# Side-chain recognition in a minibinder for ribosomal protein uL13

The target was large ribosomal subunit protein uL13 from Candidatus Bathyarchaeota.

Target sequence: MKAPEGFTVVDASGMIAGRLASLVAKRLLRGEEIVVVNAEKAVLSGRRKSRVKEVKEFWEVVGRANPARGPKHPHSPRSFLRDMVWGMLPRDKPRGREAFRRLKVYEGVPETLSDVSFEKLPEASAEKLRHGYVSLGEVCEELGWRKKA

Starting binder sequence: DDDRLDAIARRVRAELRAAGHRRGFPYVFQLYDIIELMESGDEVDPPELLSVAEGADAERVRAIIERVIEEESQ

In silico complex, binder last:
């Protein structure tokens, strides 16, 4: 079972978002190029209602931001995971910034990767959580992410 | 129970702020995951700990979380 040459593909399905981000950050610092797929299927610990409430409260201030107001907050599972990884890198050093450039994150699986074996990270499995969990996709849908019918 | 997890997280955040540390990033959710992992006996690495408190010593962050978990268990 081999990743395609030049990068490793990691499957976020059923993985605890924070632990996954930490494991990915460590490997990026070692020089690995990493693609994360199925970002919307990563999970946050806690109940859906509680986690959604926290995100909605945070986003209500930002969702009406003037374009000149500066940095944007994540609106998608992709951006959510990227921000988590970024928060775990030594951002004030070139090596941290270079490590972050080696990361790509996708929602779902890009067609170009359909034939590739994906790595699961058992250390991040949501089976460890005792209090239930909610997916990033579910949380982001409440904020208007792509799943509108 | 979410109530207990919320109480631990709230205390940890308050103690880190009182010690003069900024929040590590805007997402409180990593702290919740860290608390559950530490309670289950999993090792939590320094970058995970530092994600909740910028500029902090990772061992100080760990000590605060461990103490609050223990106190909330009793």
């Amino acid at each position: 079972m081999k990743a395609p040459e030049g990068f490793t593909v990691v499957d976020a399905s059923g993985m605890i978002a924070g632990r996954l981000a930490s494991l990915v950050a460590k490997r990026l610092l070692r020089g690995e190029e990493i693609v994360v797929v199925n970002a919307e299927k990563a999970v946050l610990s806690g109940r859906r209602k509680s986690r959604v409430k926290e995100v909605k409260e945070f986003w209500e201030v930002v969702g009406r931001a003037n374009p000149a107001r500066g940095p944007k907050h994540p609106h998608s599972p992709r951006s959510f995971l990227r921000d988590m990884v970024w928060g775990m890198l030594p951002r004030d050093k070139p090596r941290g910034r270079e490590a972050f450039r080696r990361l790509k994150v996708y929602e779902g699986v890009p067609e170009t990767l359909s034939d590739v074996s994906f790595e699961k990270l058992p250390e991040a499995s949501a089976e460890k959580l005792r209090h239930g969990y909610v997916s990033l996709g579910e949380v982001c849908e409440e904020l208007g992410w792509r799943k509108k019918a | 129970d979410d109530d207990r997890l919320d109480a631990i997280a709230r205390r940890v955040r308050a103690e880190l702020r009182a010690a003069g540390h900024r929040r590590g990033f805007p997402y409180v959710f990593q702290l919740y995951d860290i608390i559950e992992l530490m309670e289950s006996g999993d090792e939590v690495d320094p970058p995970e700990l530092l994600s909740v408190a910028e500029g902090a010593d990772a061992e100080r962050v760990r000590a605060i979380i461990e103490r609050v978990i223990e106190e909330e268990s009793q």

All structures and binding outcomes described here were computed predictions, and none was measured.

## Round 1: Pro47Ala

Pro47Ala ranked about level with the starting design, which remained the incumbent. The proline, in the binder's third helix, had only grazed target Met88, and alanine made no lasting contact, suggesting that this position contributed little.

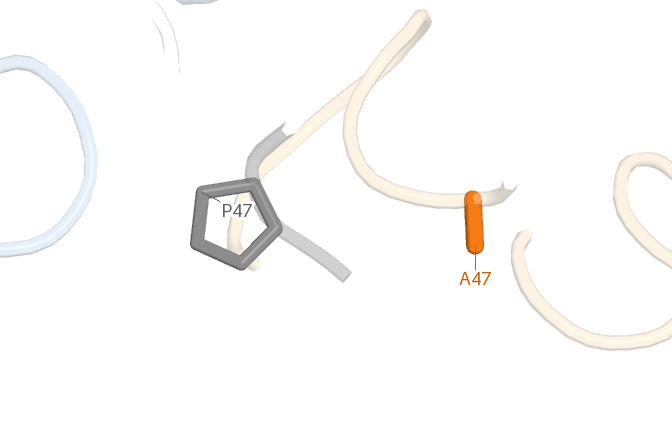
Pro47Ala with the old binder laid onto the new pose, the old side chain gray and the new one orange; target residues, otherwise blue, are too distant to be drawn. Here and below, any dashes link polar atoms that lie close in one sampled model; a bond that most other predictions lack is treated as absent in the text.

## Round 2: Phe25Arg/Glu36Asp

Phe25Arg/Glu36Asp ranked higher and became the incumbent. In the binder's second helix, Asp36 kept the glutamate's packing against target Ser45, Leu129 and His131, and hydrogen-bonded to Ser45 and the backbone of Arg130 and His131. In a binder loop, Arg25 replaced a phenylalanine that had no steady partner, and lay near the like-charged target Arg69. A better fit of the shorter carboxylate was a plausible explanation, but neither substitution was tested alone.

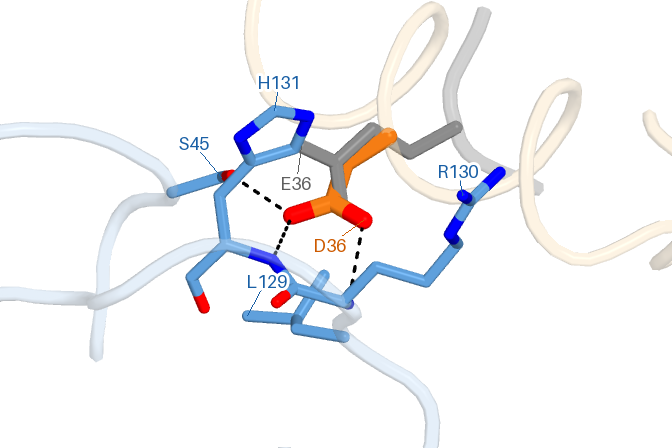
Glu36Asp with target Ser45, Leu129, Arg130 and His131.

## Round 3: Glu48Met

Glu48Met was predicted to boost binding and was carried forward. In the binder's third helix, Glu48 had rested against target Arg19 and Ser22, forming a salt bridge with the arginine. Methionine gave up the bridge, kept the packing and also reached target Gly18 and Met88. A flexible nonpolar chain apparently gained more by filling this site than a carboxylate did by pairing charges.

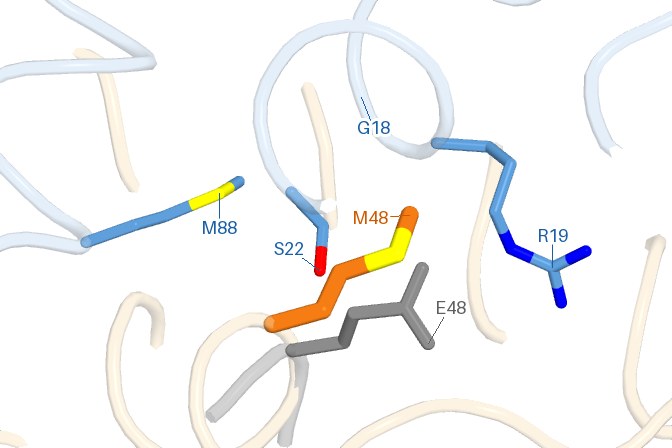
Glu48Met with target Gly18, Arg19, Ser22 and Met88.

## Round 4: Pro26Asn

Pro26Asn scored below the incumbent and was dropped. The binder's loop proline had lain against target Asp83 and Met84, whereas asparagine kept only Met84. The salt bridge from binder Asp6 to target Arg51 also disappeared. Proline restricts the backbone, so replacing it may have loosened a useful loop shape.

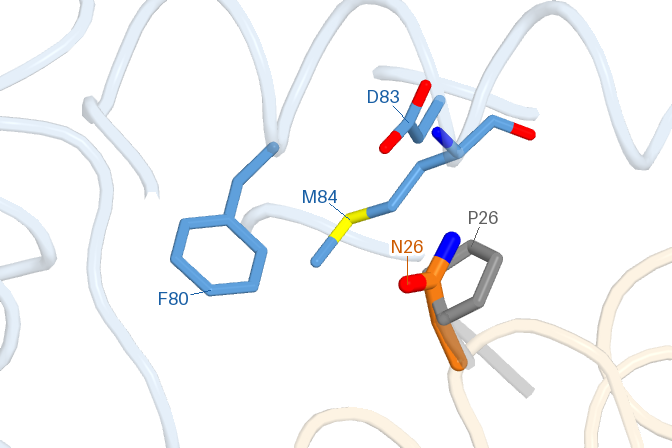
Pro26Asn with target Phe80, Asp83 and Met84.

## Round 5: Leu5His

With Leu5His, the design was predicted to bind far more weakly, and the incumbent stood. Leu5, in the binder's first helix, had touched target Ser45 and His131, but histidine met only His131. Binder Asp1 and Asp2 also lost hydrogen bonds to the target. A flat, polar ring probably fitted this surface less well than a branched aliphatic chain.

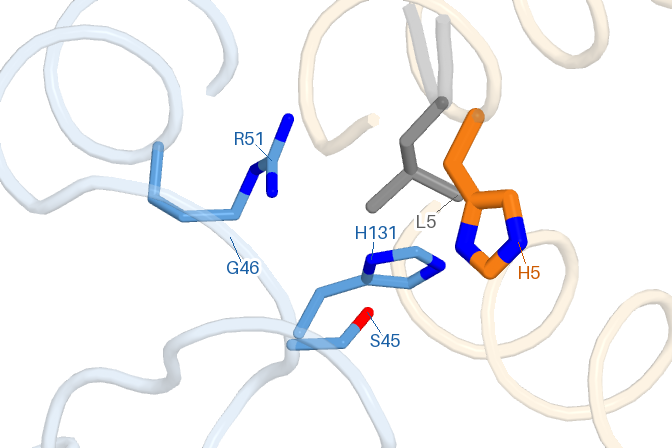
Leu5His with target Ser45, Gly46, Arg51 and His131.

## Round 6: Asp2Glu

Asp2Glu scored above the incumbent and replaced it. Near the binder's amino terminus, Asp2 had leaned on target Arg47 and hydrogen-bonded to Ser50. Glutamate held no steady contact, but neighbouring binder Asp3 gained a salt bridge to Arg47. The benefit may therefore have been indirect, arising from a rearranged chain end.

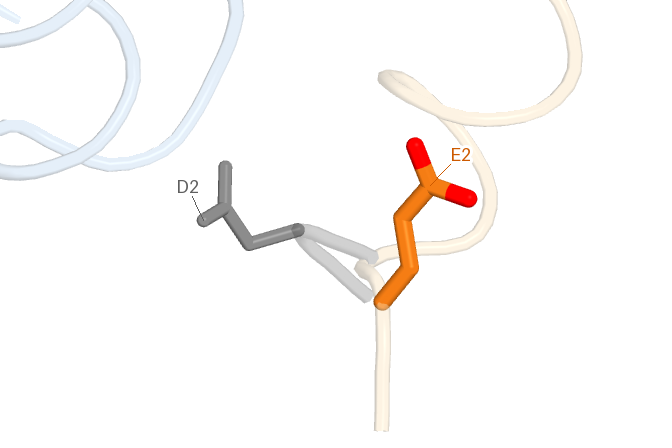
Asp2Glu with the old binder laid onto the new pose and no target residue near enough to draw.

## Round 7: Leu5Phe/Asp6Glu

Leu5Phe/Asp6Glu left the ranking essentially unchanged and was not adopted. In the binder's first helix, Phe5 met target Ser45 and His131 as leucine had. Binder Glu6 kept the salt bridge to target Arg51, but lost the hydrogen bond to Ser50 and approached the target's like-charged Glu54. The bridge from binder Asp3 to target Arg47 also went. The contacts did not explain why these losses carried no evident cost.

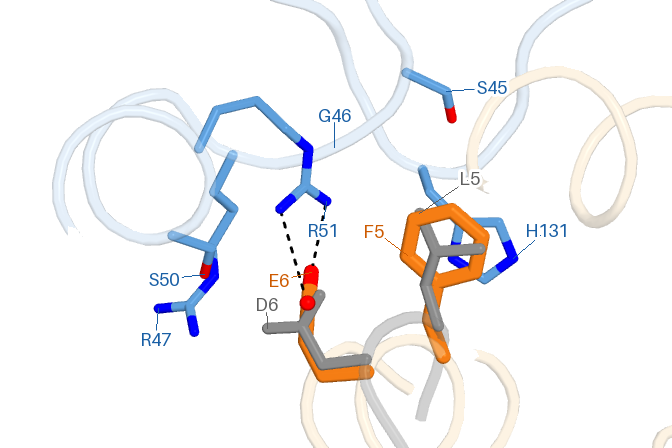
Leu5Phe/Asp6Glu with target Ser45, Arg47, Ser50, Arg51 and His131.

## Round 8: Val28Pro/Asp42Glu/Pro47Ala

The Val28Pro/Asp42Glu/Pro47Ala design was predicted to bind more tightly and became the incumbent. In a binder loop, Glu42 preserved the aspartate's salt bridges to target Arg19 and Lys128, and its longer chain also lay along Lys128. Binder position 28 had no steady contact before or after, while Ala47 traded the proline's contact with target Lys26 for a glancing one with Met88.

Elsewhere, binder Arg25 gained a backbone hydrogen bond to target Arg91, binder Pro26 met target Trp86, and binder Tyr27 hydrogen-bonded to target Glu54. Pro28 may have organized this loop, although the gain could not be assigned to any one substitution.

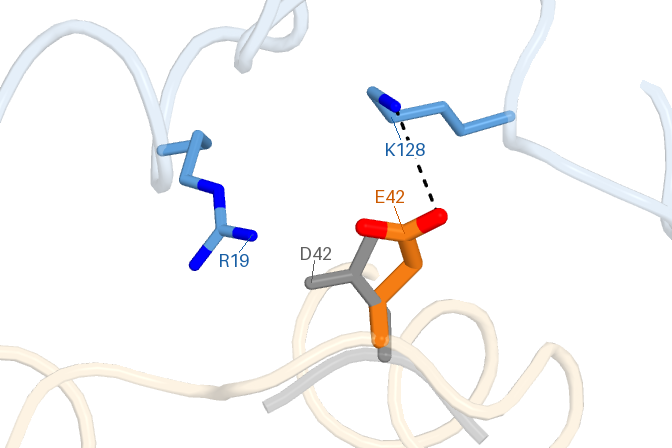
Asp42Glu with target Arg19 and Lys128.

## Round 9: Leu5Phe/Asp57Ser

Leu5Phe/Asp57Ser ranked lower and was set aside. Binder Phe5 added target Gly46 to the leucine's partners, Ser45 and His131, but binder Phe29 lost its contact with target Phe58. Binder loop position 57 had no lasting contact in either form, which made the phenylalanine the likelier cause.

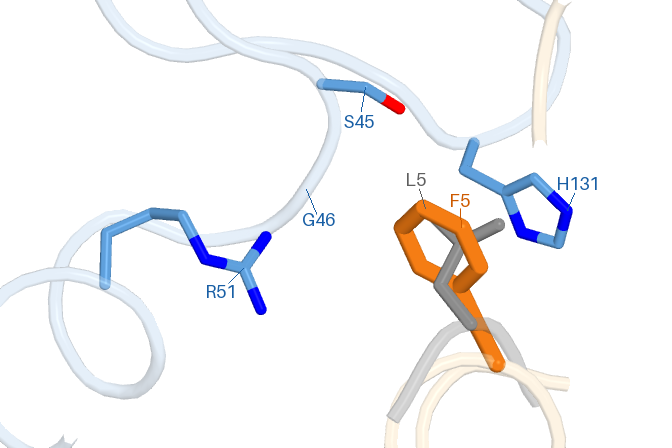
Leu5Phe with target Ser45, Gly46, Arg51 and His131.

## Round 10: Leu5Phe

Leu5Phe alone was also predicted to diminish binding, so leucine stayed. The ring again reached target Gly46, while binder Arg25, Pro26 and Phe29 lost contacts with target Arg91, Trp86 and Phe58, respectively. Extra bulk may have shifted the binder at the expense of distant contacts. Some of these arose only in round 8, which might explain the tolerance seen in round 7.

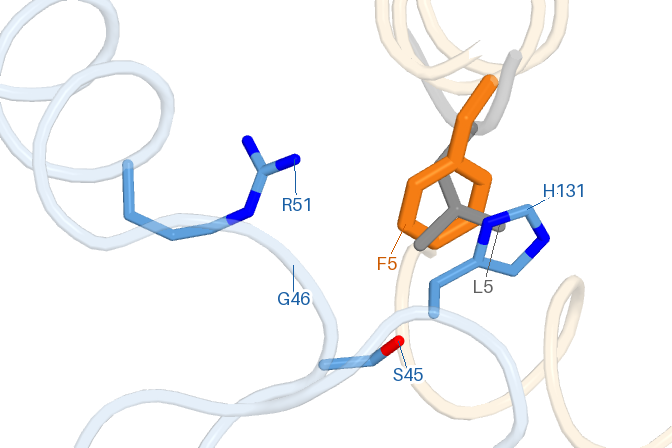
Leu5Phe beside target Ser45, Gly46, Arg51 and His131.

## Round 11: Leu5Phe/Pro26Asn

Leu5Phe/Pro26Asn scored far below the incumbent and was discarded. Binder Phe5 had the same partners as in round 10. Binder Asn26 exchanged the proline's contacts with target Asp83 and Trp86 for packing against Met84 and a hydrogen bond to its backbone, while binder Tyr27 parted from target Glu54. The new bond apparently did not compensate for the disturbed loop.

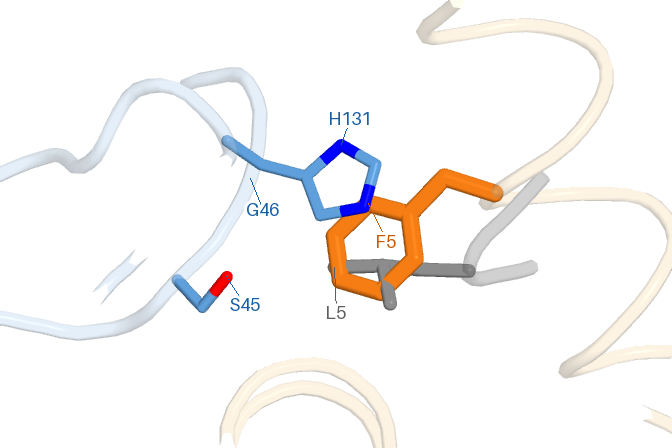
Leu5Phe with target Ser45, Gly46 and His131.

## Round 12: Pro26Asn

On its own, Pro26Asn ranked far lower, and proline was retained. Where the ring had sat against target Asp83 and Trp86, asparagine merely brushed Asp83, Met84, Gly87 and Met88. Binder Arg25 lost its backbone hydrogen bond to target Arg91, and their positive charges came close. The penalty exceeded that of round 4, perhaps because the loop now had more to lose.

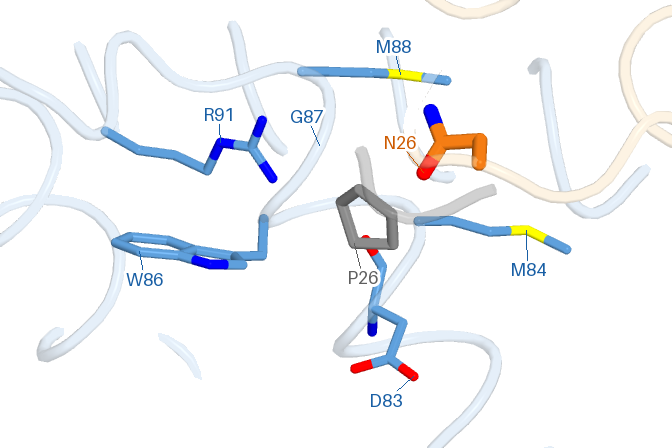
Pro26Asn with target Asp83, Met84, Trp86, Gly87, Met88 and Arg91.

## Round 13: Asp6Glu

Asp6Glu was predicted to diminish binding sharply and was not kept. Binder Glu6 held the hydrogen bond to target Ser50 but lost the salt bridge to Arg51, which paired with binder Glu2 instead. Binder Leu5 left target Ser45, and the loop's links to target Arg91 and Trp86 went too. The extra methylene probably upset the local geometry, although the neutral round 7 suggested that its cost depended on the surrounding sequence.

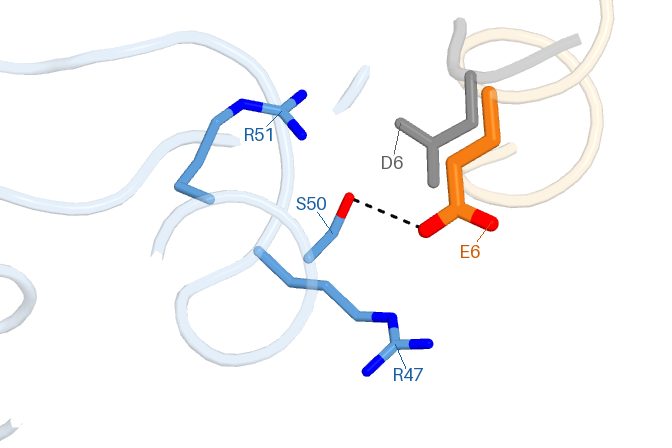
Asp6Glu with target Arg47, Ser50 and Arg51.

## Round 14: Pro26Asn/Phe29Leu

Pro26Asn/Phe29Leu scored below the incumbent, which stayed in place. Binder Asn26 only skimmed target Asp83. In the binder's second helix, Leu29 kept target Val55 and Phe80 and added Leu44, but lacked the phenylalanine's contacts with Glu54 and Phe58. The pair fared less badly than Pro26Asn alone, so leucine could not be blamed, and the contacts did not clearly explain the milder drop.

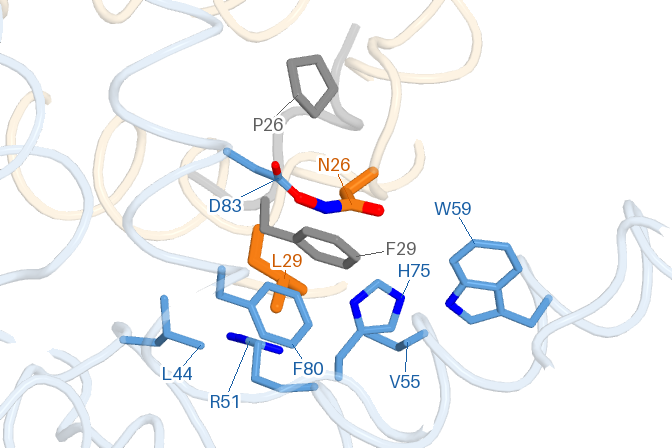
Pro26Asn/Phe29Leu with target residues including Leu44, Val55, Phe80 and Asp83.

## Round 15: Phe29Leu/Gln30Val/Glu39Leu

With Phe29Leu/Gln30Val/Glu39Leu, all in the second helix, the binder was predicted to bind more weakly, and none was carried forward. Leu29 again missed target Phe58, while Val30 added target Met84 to the glutamine's contact with Met88. Leu39 simply rested on target His131, where glutamate had hydrogen-bonded to His131 and, through backbone, to Arg130. Lost polar bonds may have outweighed the new packing, but the individual effects were not separated.

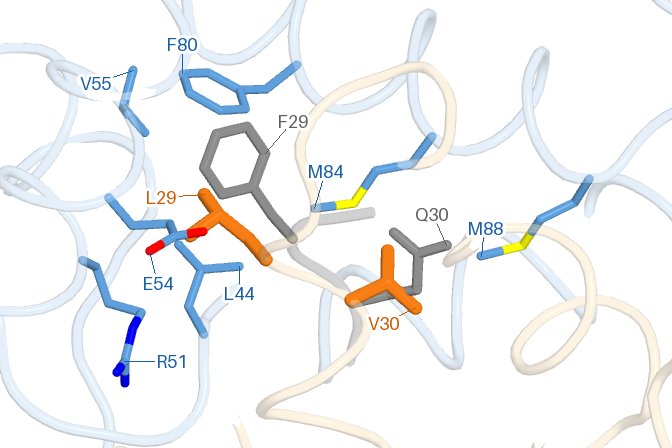
Phe29Leu/Gln30Val with target residues including Leu44, Val55, Phe80, Met84 and Met88.

## Round 16: Met48Glu

The reversion Met48Glu ranked far lower, so methionine stayed. Glutamate restored the salt bridge to target Arg19 and still touched Ser22, but gave up Gly18 and Met88. The binder's loop also lost its links to target Arg91 and Trp86. Together with round 3, this suggested that nonpolar coverage mattered more here than charge pairing.

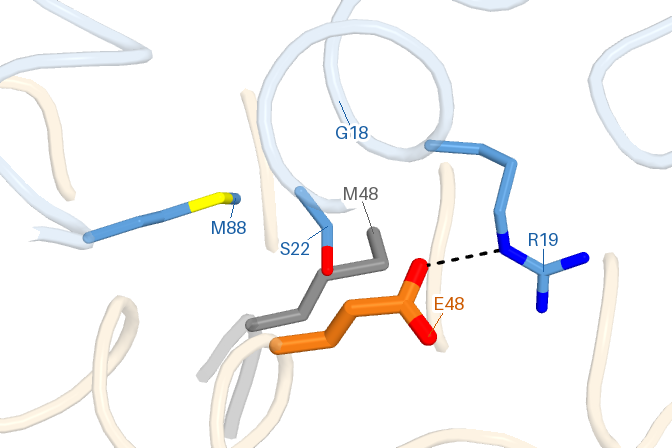
Met48Glu with target Gly18, Arg19, Ser22 and Met88.

## Round 17: Gln30Leu

Gln30Leu scored far below the incumbent and was rejected. Leucine kept the glutamine's contact with target Met88 and added Gly18, yet binder Pro26 came away from target Asp83 and Trp86, and binder Arg25 lost its bond to target Arg91. Similar loop losses had accompanied valine in round 15, so a branched nonpolar chain here may have displaced the nearby loop.

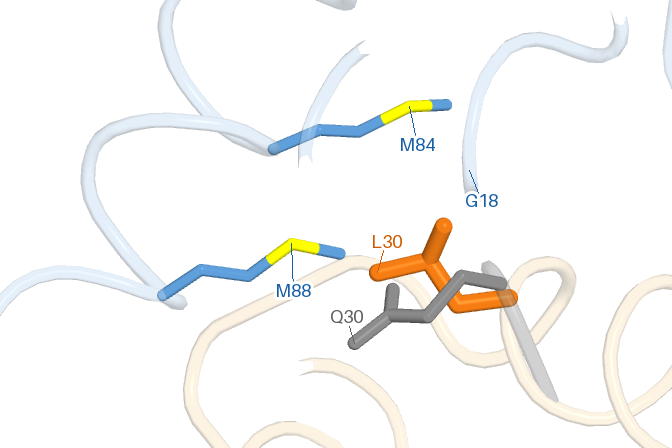
Gln30Leu with target Gly18, Met84 and Met88.

## Round 18: Asp36Phe

Asp36Phe was predicted to diminish binding greatly, and the incumbent stood. Phenylalanine touched only target Leu129, forfeiting the aspartate's hydrogen bonds to Ser45 and the backbone of Arg130 and His131. Binder Leu5 also lost target His131. The site appeared to need a compact hydrogen-bond acceptor, a role that a bulky hydrocarbon ring could not fill.

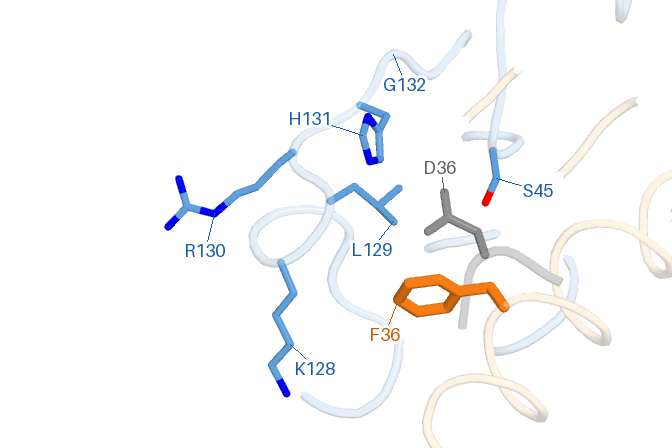
Asp36Phe with target Ser45, Lys128, Leu129, Arg130, His131 and Gly132.

## The resulting design and the target's preferences

The best design was the incumbent from round 8, which ranked far higher than the start and had a confidently predicted interface. It carried Asp2Glu/Phe25Arg/Val28Pro/Glu36Asp/Asp42Glu/Pro47Ala/Glu48Met.

Final binder sequence: DEDRLDAIARRVRAELRAAGHRRGRPYPFQLYDIIDLMESGEEVDPAMLLSVAEGADAERVRAIIERVIEEESQ

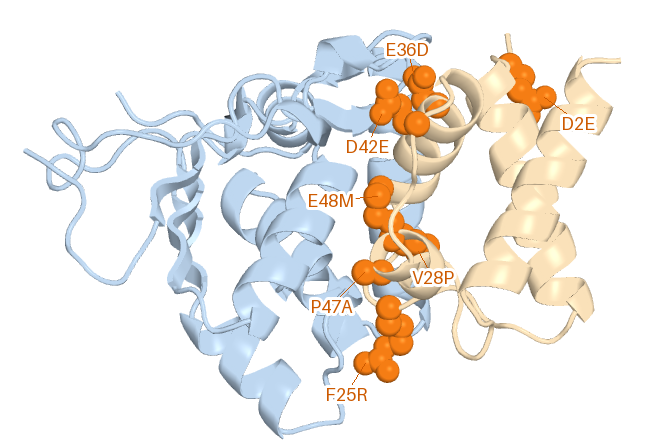
The whole final complex, with the target pale blue, the binder pale orange and the side chains that differ from the start as orange spheres.

The predictions most clearly favored a flexible nonpolar methionine at binder position 48, spanning target Gly18, Arg19, Ser22 and Met88, and a compact aspartate at 36, bonded to target Ser45 and the Arg130–His131 backbone. They also favored a rigid proline at 26 against target Asp83 and Trp86, a moderately sized leucine at 5 against target Ser45 and His131, and glutamine at 30 beside target Met88. In the final sequence, position 6 was best served by a short acid facing target Ser50 and Arg51.

Other modelled contacts were not tested in isolation. Binder Phe29 covered target Val55, Phe58 and Phe80, binder Asp33 bonded to the backbone of target Gly18 and Ser45, and the binder's Asp3, Glu42 and Asp45 paired with basic target residues.

The predictions disfavored glutamate at binder position 48, asparagine at 26, leucine at 30, phenylalanine at 36 and, in most settings, an aromatic ring at 5. They also weighed against local gains in packing that cost the binder's loop its hold on target Trp86 and Arg91.